Interviewer: This site on an HNH endonuclease mixes exposed hydrophobic side chains with charged residues and a loop's polar backbone. How does a small helical binder cover the greasy parts while giving the polar groups partners to replace water?

The target sequence is: MPDVKHCNMCQLDLPFEDFNKWVNGKFGLKPYCRNCTRKRGELEHWGATYEELVEEFGNTCNICGNGEKVVGSKGKTHRLCIDHDHAHCLRGCSECIRGLLCRSCNYQLGVLENRPNWMEKALEYLGASDFGLGES

The starting minibinder, 63 residues long, is: SIKEALKLLKSERDRVIIYYLLSKPSPEEDQEEAIEIFRSAVENGKSFAEILRALIEFVKSKQ

Designer: Every structure and every shift in binding here comes from computation, not measurement. In the starting model, binder helix 2 lies across target I63, L109 and M119. Helix 1 reaches the target loop around N62, and helix 4 meets the target helix carrying M119, E120 and L123. Each mutant is made from the running best and compared with it.

Interviewer: What does E12→L do in helix 2?

Designer: It is predicted to destabilize the complex. Binder E12 rests against target C64 and C105 and hydrogen-bonds to Q108. The mutant has no reliable pose, but a leucine side chain cannot make that bond, which may explain the loss.

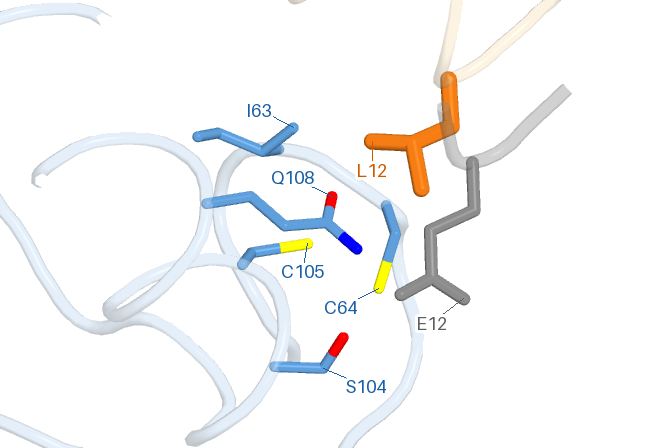
E12→L near target C64, C105 and Q108, with the old side chain gray, the new one orange and target residues blue. Here and below, any dashes link polar atoms that lie close in one sampled model; a bond that most other predictions lack is treated as absent in the text.

Interviewer: And L6→Q in helix 1, with Y20→L in helix 2?

Designer: That mutant ranks lower. Binder L6 ordinarily touches target I63, while binder Y20 spreads over target L109, L112, E113 and M119. The new contacts are uncertain. Glutamine is more polar than leucine, and leucine covers less than a tyrosine ring, so either substitution could be responsible.

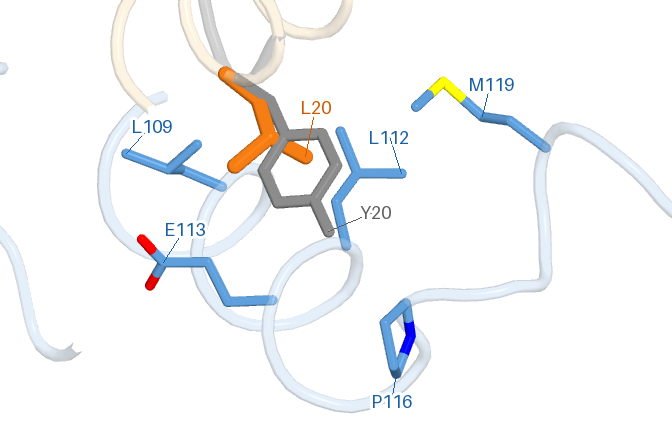
Y20→L laid onto the earlier pose, beside target L109, L112, E113 and M119.

Interviewer: How about K3→R, E12→R and S23→T together?

Designer: They are predicted to destabilize the complex. Binder K3 hydrogen-bonds to target T60 and the backbone of F57, and binder S23 grazes target R98. The mutant cannot be placed with confidence. Reversing the charge at binder position 12 is the most drastic chemical change, though its effect is not isolated.

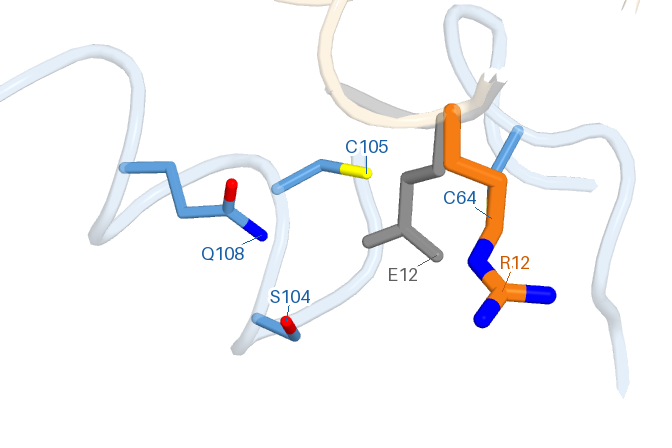
E12→R overlaid on the earlier pose, with target C64, S104, C105 and Q108.

Interviewer: What happens with E12→N, Y20→F and L21→Y, all in helix 2?

Designer: The combination ranks lower, and its pose is unresolved. Asparagine has less reach toward target Q108, phenylalanine lacks the hydroxyl of binder Y20, and tyrosine adds bulk where binder L21 meets target M119. Any of these might disturb the fit.

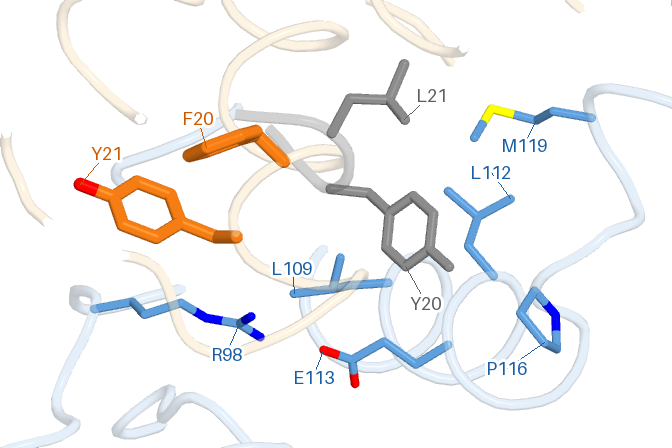
Y20→F and L21→Y on the earlier pose, near target L109, L112, E113 and M119.

Interviewer: In helix 4, what about F48→I with A49→V?

Designer: The ranking is essentially unchanged, so the starting design remains the running best. Binder position 48 has no lasting target contact with either side chain. Binder A49 lies against target F131, whereas valine only brushes target A128, and binder V16 loses its contact with target C105. Those particular contacts seem dispensable.

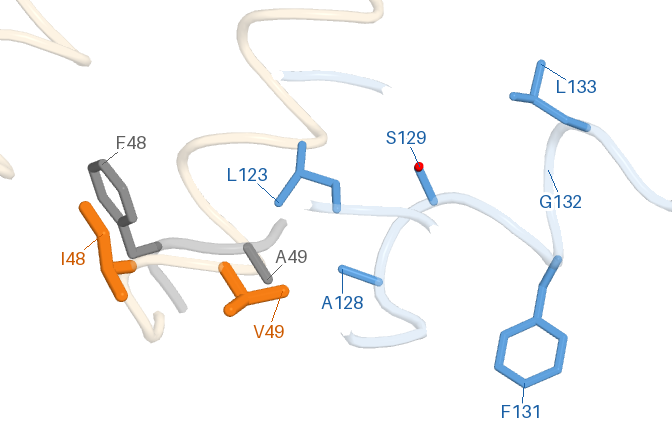
A49→V and F48→I, with target L123, A128 and F131.

Interviewer: And S47→Y, in the loop just before that helix?

Designer: This substitution is predicted to destabilize the complex. The serine only skims target F131, and no dependable pose emerges with tyrosine. A large ring may suit the binder's loop poorly, but the contacts do not settle the cause.

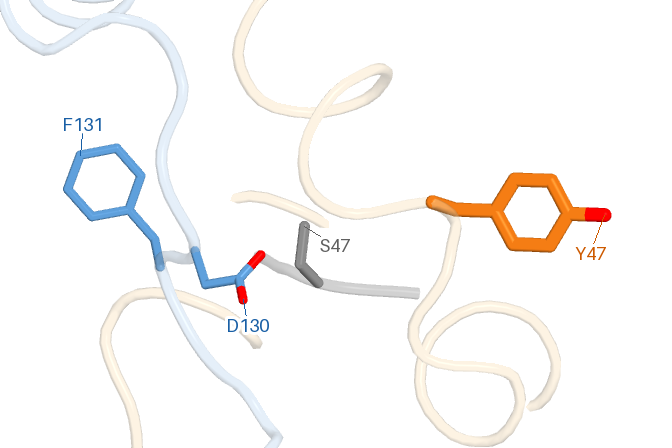
S47→Y placed on the earlier pose, beside target D130 and F131.

Interviewer: What comes of K3→S and L6→W in helix 1?

Designer: The pair ranks lower. Serine is probably too short to reproduce the lysine's hydrogen bonds to target F57 and T60, and tryptophan may crowd target I63 where leucine fits. Both ideas are inferences, since the mutant's placement is unclear.

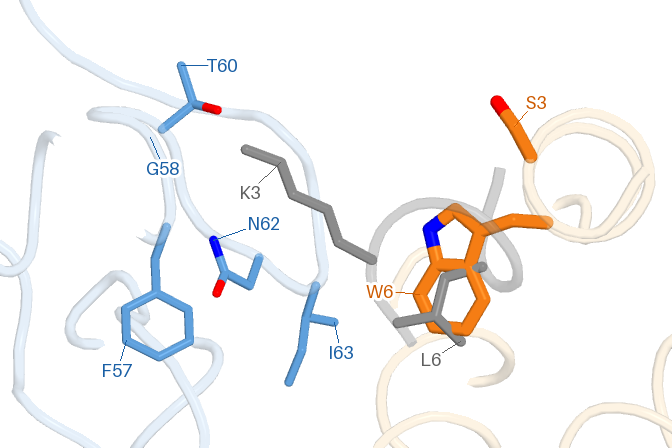
K3→S and L6→W on the earlier pose, with target F57, T60, N62 and I63.

Interviewer: How does helix 2 respond to R15→W with L21→K?

Designer: The prediction is a less stable complex, with no trustworthy pose. Binder R15 both lies against target I63 and hydrogen-bonds to its backbone, a double role that a rigid indole may struggle to fill. Lysine also puts a charge where binder L21 offers target M119 a hydrophobic surface.

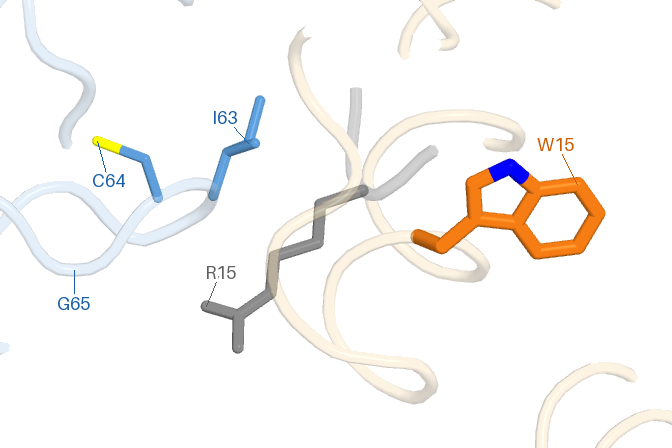
R15→W superimposed on the earlier pose, near target I63, C64 and G65.

Interviewer: What about L52→N and I56→Q in helix 4?

Designer: This mutant ranks below the running best. Binder L52 contacts target L123, and binder I56 sits against target M119, E120 and L123. The new arrangement is uncertain, but amides are costly to bury without hydrogen-bond partners, so they plausibly suit this largely hydrophobic patch less well.

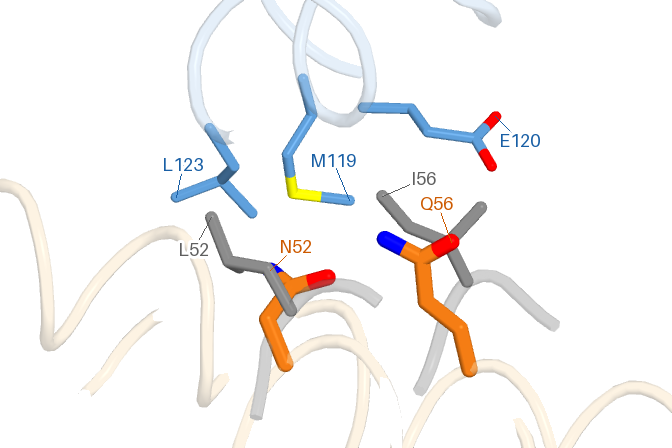
I56→Q and L52→N, with target M119, E120 and L123.

Interviewer: And E12→V with L52→I?

Designer: Together they are predicted to destabilize the complex, and no clear pose results. Valine cannot hydrogen-bond to target Q108 through its side chain, and isoleucine changes the shape offered to target L123. Every replacement of binder E12 so far accompanies a lower rank, although only leucine appears alone.

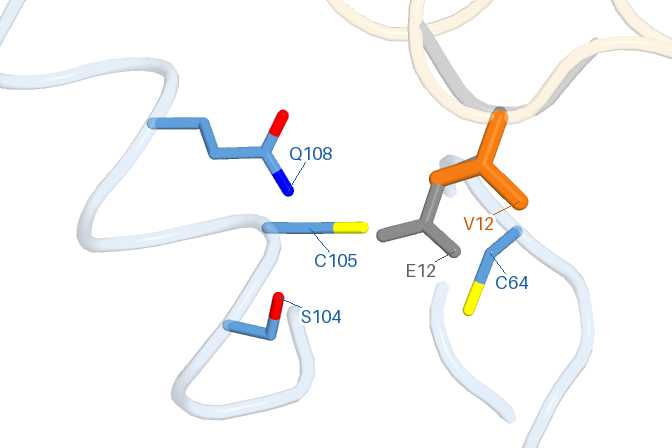
E12→V set on the earlier pose, near target C64, S104, C105 and Q108.

Interviewer: What does S23→T do alongside P25→L, in the loop after helix 2?

Designer: The mutant ranks about level and is not kept. Threonine grazes target R98 as serine does, and binder position 25 makes no steady contact either way. Binder Y20 gains a hydrogen bond to the backbone of target P116, while binder K3 and R15 lose their bonds to the target backbone and binder E12 leaves target C64. These changes may offset one another.

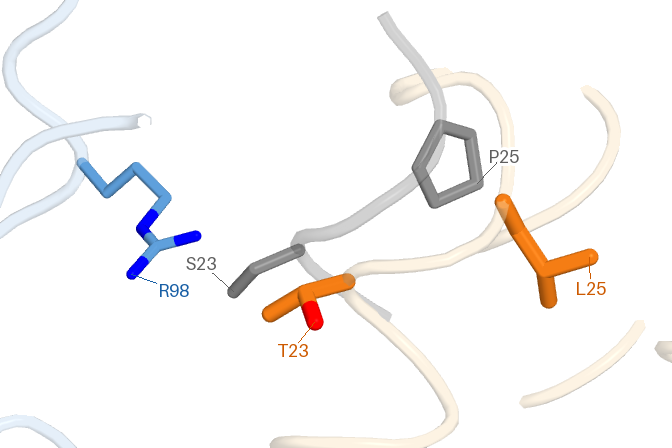
S23→T and P25→L, with target R98.

Interviewer: How about K10→T in the loop after helix 1, with K60→L in helix 4?

Designer: The pair is predicted to stabilize the complex and becomes the running best. Binder K60 forms a salt bridge with target E120, whereas leucine lies against both target M119 and E120. Exposed salt bridges often contribute little because water competes for both charges, so covering the methionine may be worth more.

The pose also shifts. Binder Y20 and L21 reach target W118, and binder E57 meets target L123. Meanwhile binder I17, L52 and I56 lose contact with target M119, L123 and E120, respectively. Position 10 has no steady target contact before or after, but its substitution could still contribute.

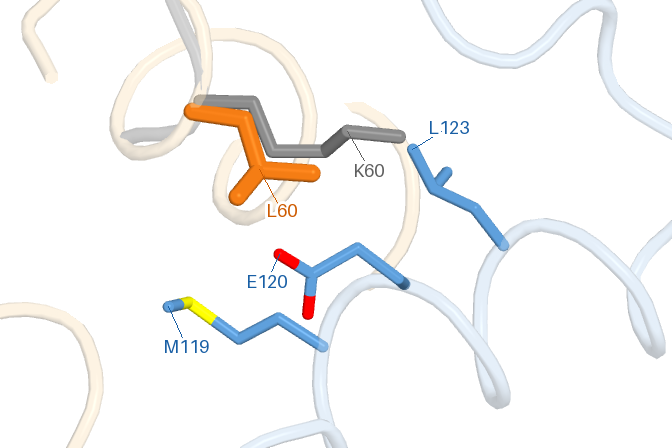
K60→L near target M119, E120 and L123, with the old binder laid onto the new pose.

Interviewer: With those carried forward, what does V16→L do in helix 2?

Designer: It leaves the ranking much the same, so valine stays. Leucine keeps the contacts with target I63, Q108 and L109 but not C105. Elsewhere, binder Y19 gains packing against target D83 and L101, and binder S23 hydrogen-bonds to target R98. In exchange, binder L6 loses target I63, and binder E12 loses target S104 and C105. The larger side chain seems to redistribute contacts without a net benefit.

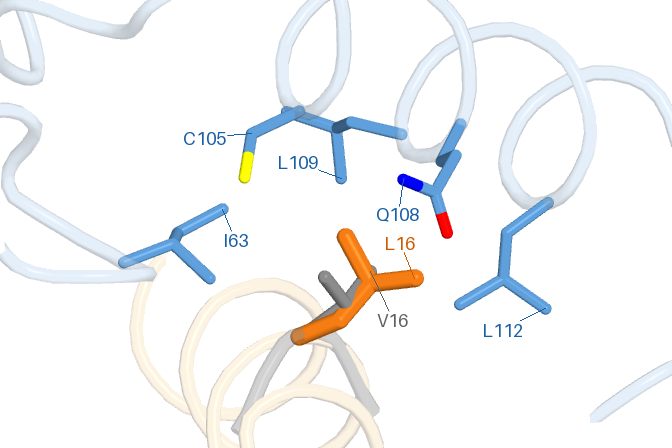
V16→L among target I63, C105, Q108 and L109.

Interviewer: And R53→K in helix 4?

Designer: It ranks higher and is carried forward. The arginine rests on target L123 and A128, while lysine only lightly touches target L123 and L126, and binder L21 loses target W118. The predicted gain belongs to this lone substitution, yet the contacts do not explain it.

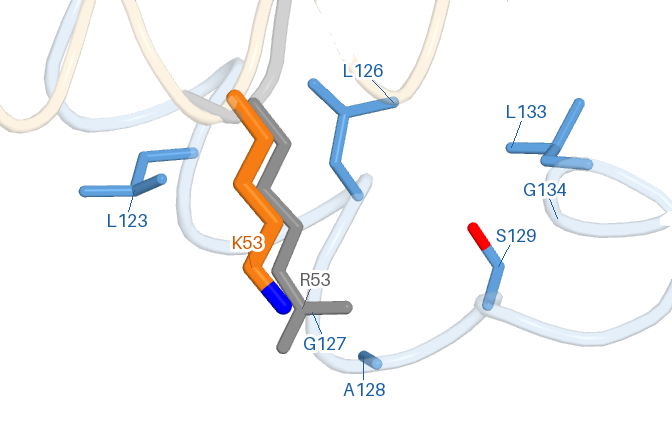
R53→K, with target L123, L126 and A128.

Interviewer: What happens with K3→L and R15→I?

Designer: That mutant ranks far lower, with no convincing pose. In the running best, binder K3 hydrogen-bonds to target T60 and touches N62, and binder R15 bonds to the backbone of target I63. Neither new side chain can donate a hydrogen bond. This suggests that the target loop needs polar partners, though the two effects cannot be separated.

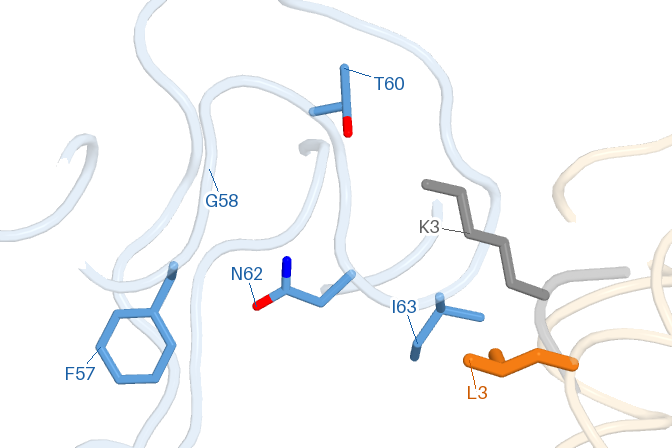
K3→L beside target F57, T60, N62 and I63.

Interviewer: How does R13→K with S23→T fare in helix 2?

Designer: Predicted stability hardly moves, and the running best stands. Either side chain at binder position 13 just brushes target Q108. Threonine now sits more fully against target R98, and binder I17 gains target W118, but binder E12 loses its hydrogen bond to target S104.

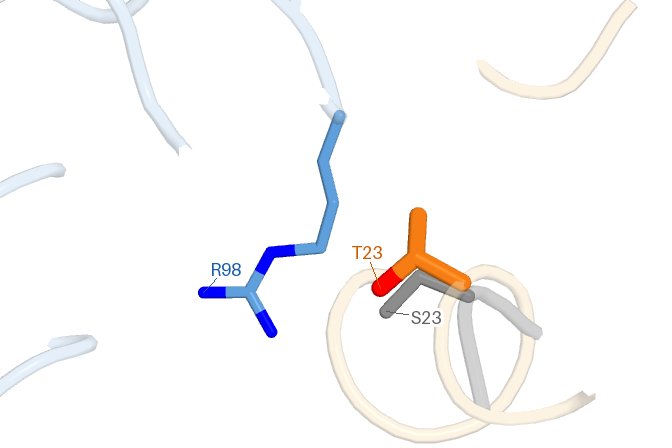
S23→T next to target R98.

Interviewer: What about P27→L, in the loop following helix 2?

Designer: It is predicted to destabilize the complex greatly. Binder P27 has no persistent target contact and the mutant has no reliable pose, so contacts offer no explanation. Proline restricts the backbone, and it may help this loop hold the binder's helices in position.

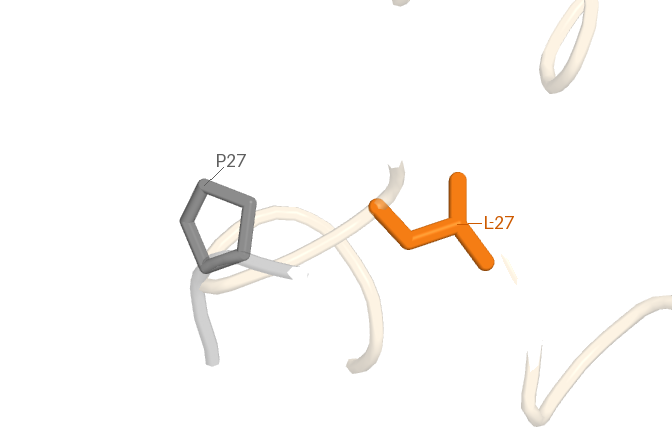
P27→L on the earlier pose, with no target residue close enough to draw.

Interviewer: And S23→T and K24→R in helix 2, with L55→V in helix 4?

Designer: This mutant ranks higher and becomes the running best. Where binder K24 only grazes target M119, arginine lies against it and forms a salt bridge with target E113, despite approaching the like charge of target R98. Binder T23 rests against that same R98. Binder position 55 has no steady target contact before or after, and binder V16 loses target L109.

The arginine is a plausible source of the gain, since S23→T appears in other mutants that do not rank higher. Still, no mutant separates it from its companions.

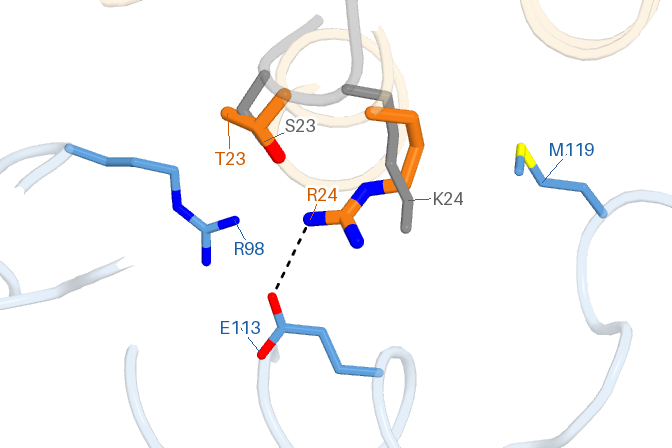
K24→R and S23→T, with target R98, E113 and M119.

Interviewer: Which design ranks highest overall?

Designer: That one, carrying K10→T, S23→T, K24→R, R53→K, L55→V and K60→L. It ranks far higher than the start, and its interface is predicted with confidence.

Its sequence is: SIKEALKLLTSERDRVIIYYLLTRPSPEEDQEEAIEIFRSAVENGKSFAEILKAVIEFVLSKQ

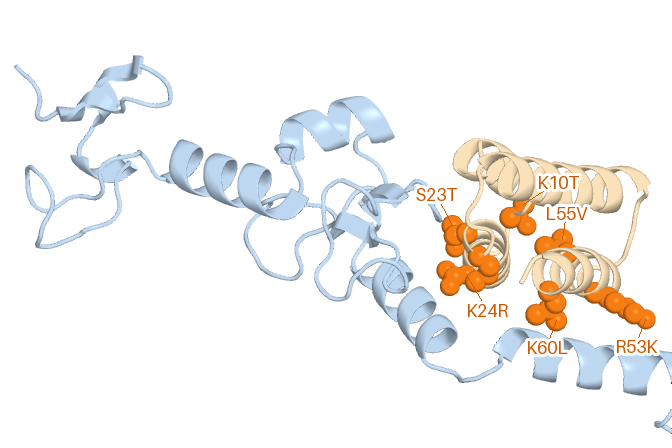
The whole final complex, with the target pale blue, the binder pale orange and side chains that differ from the start as orange spheres.

Interviewer: So what does this target want from a binder?

Designer: The predictions favor a helix 2 that combines polar anchors with a hydrophobic middle. Binder E12 hydrogen-bonds to target S104 and Q108, and binder R15 to the backbone of target I63 and C64. Binder L6, V16 and Y19 gather around target I63, with Y19 also bonding to target D83. The broad ring of binder Y20 covers target L109, L112, E113 and W118, and binder R24 supplies a positive partner for target E113.

Around target M119, the models favor aliphatic side chains, as in binder L21, I56, V59 and L60. Binder L52 and K53 extend the cover toward target L126, with lysine preferred over arginine at 53.

They argue against removing the hydrogen-bonding side chains at binder position 12, or at 3 and 15 together, and against polar replacements for the hydrophobic residues facing target I63, M119 and L123, though much of that evidence comes from combined substitutions. In the binder's loops, they favor keeping proline at 27 and avoiding tyrosine at 47, even though the original residues there have little or no contact with the target.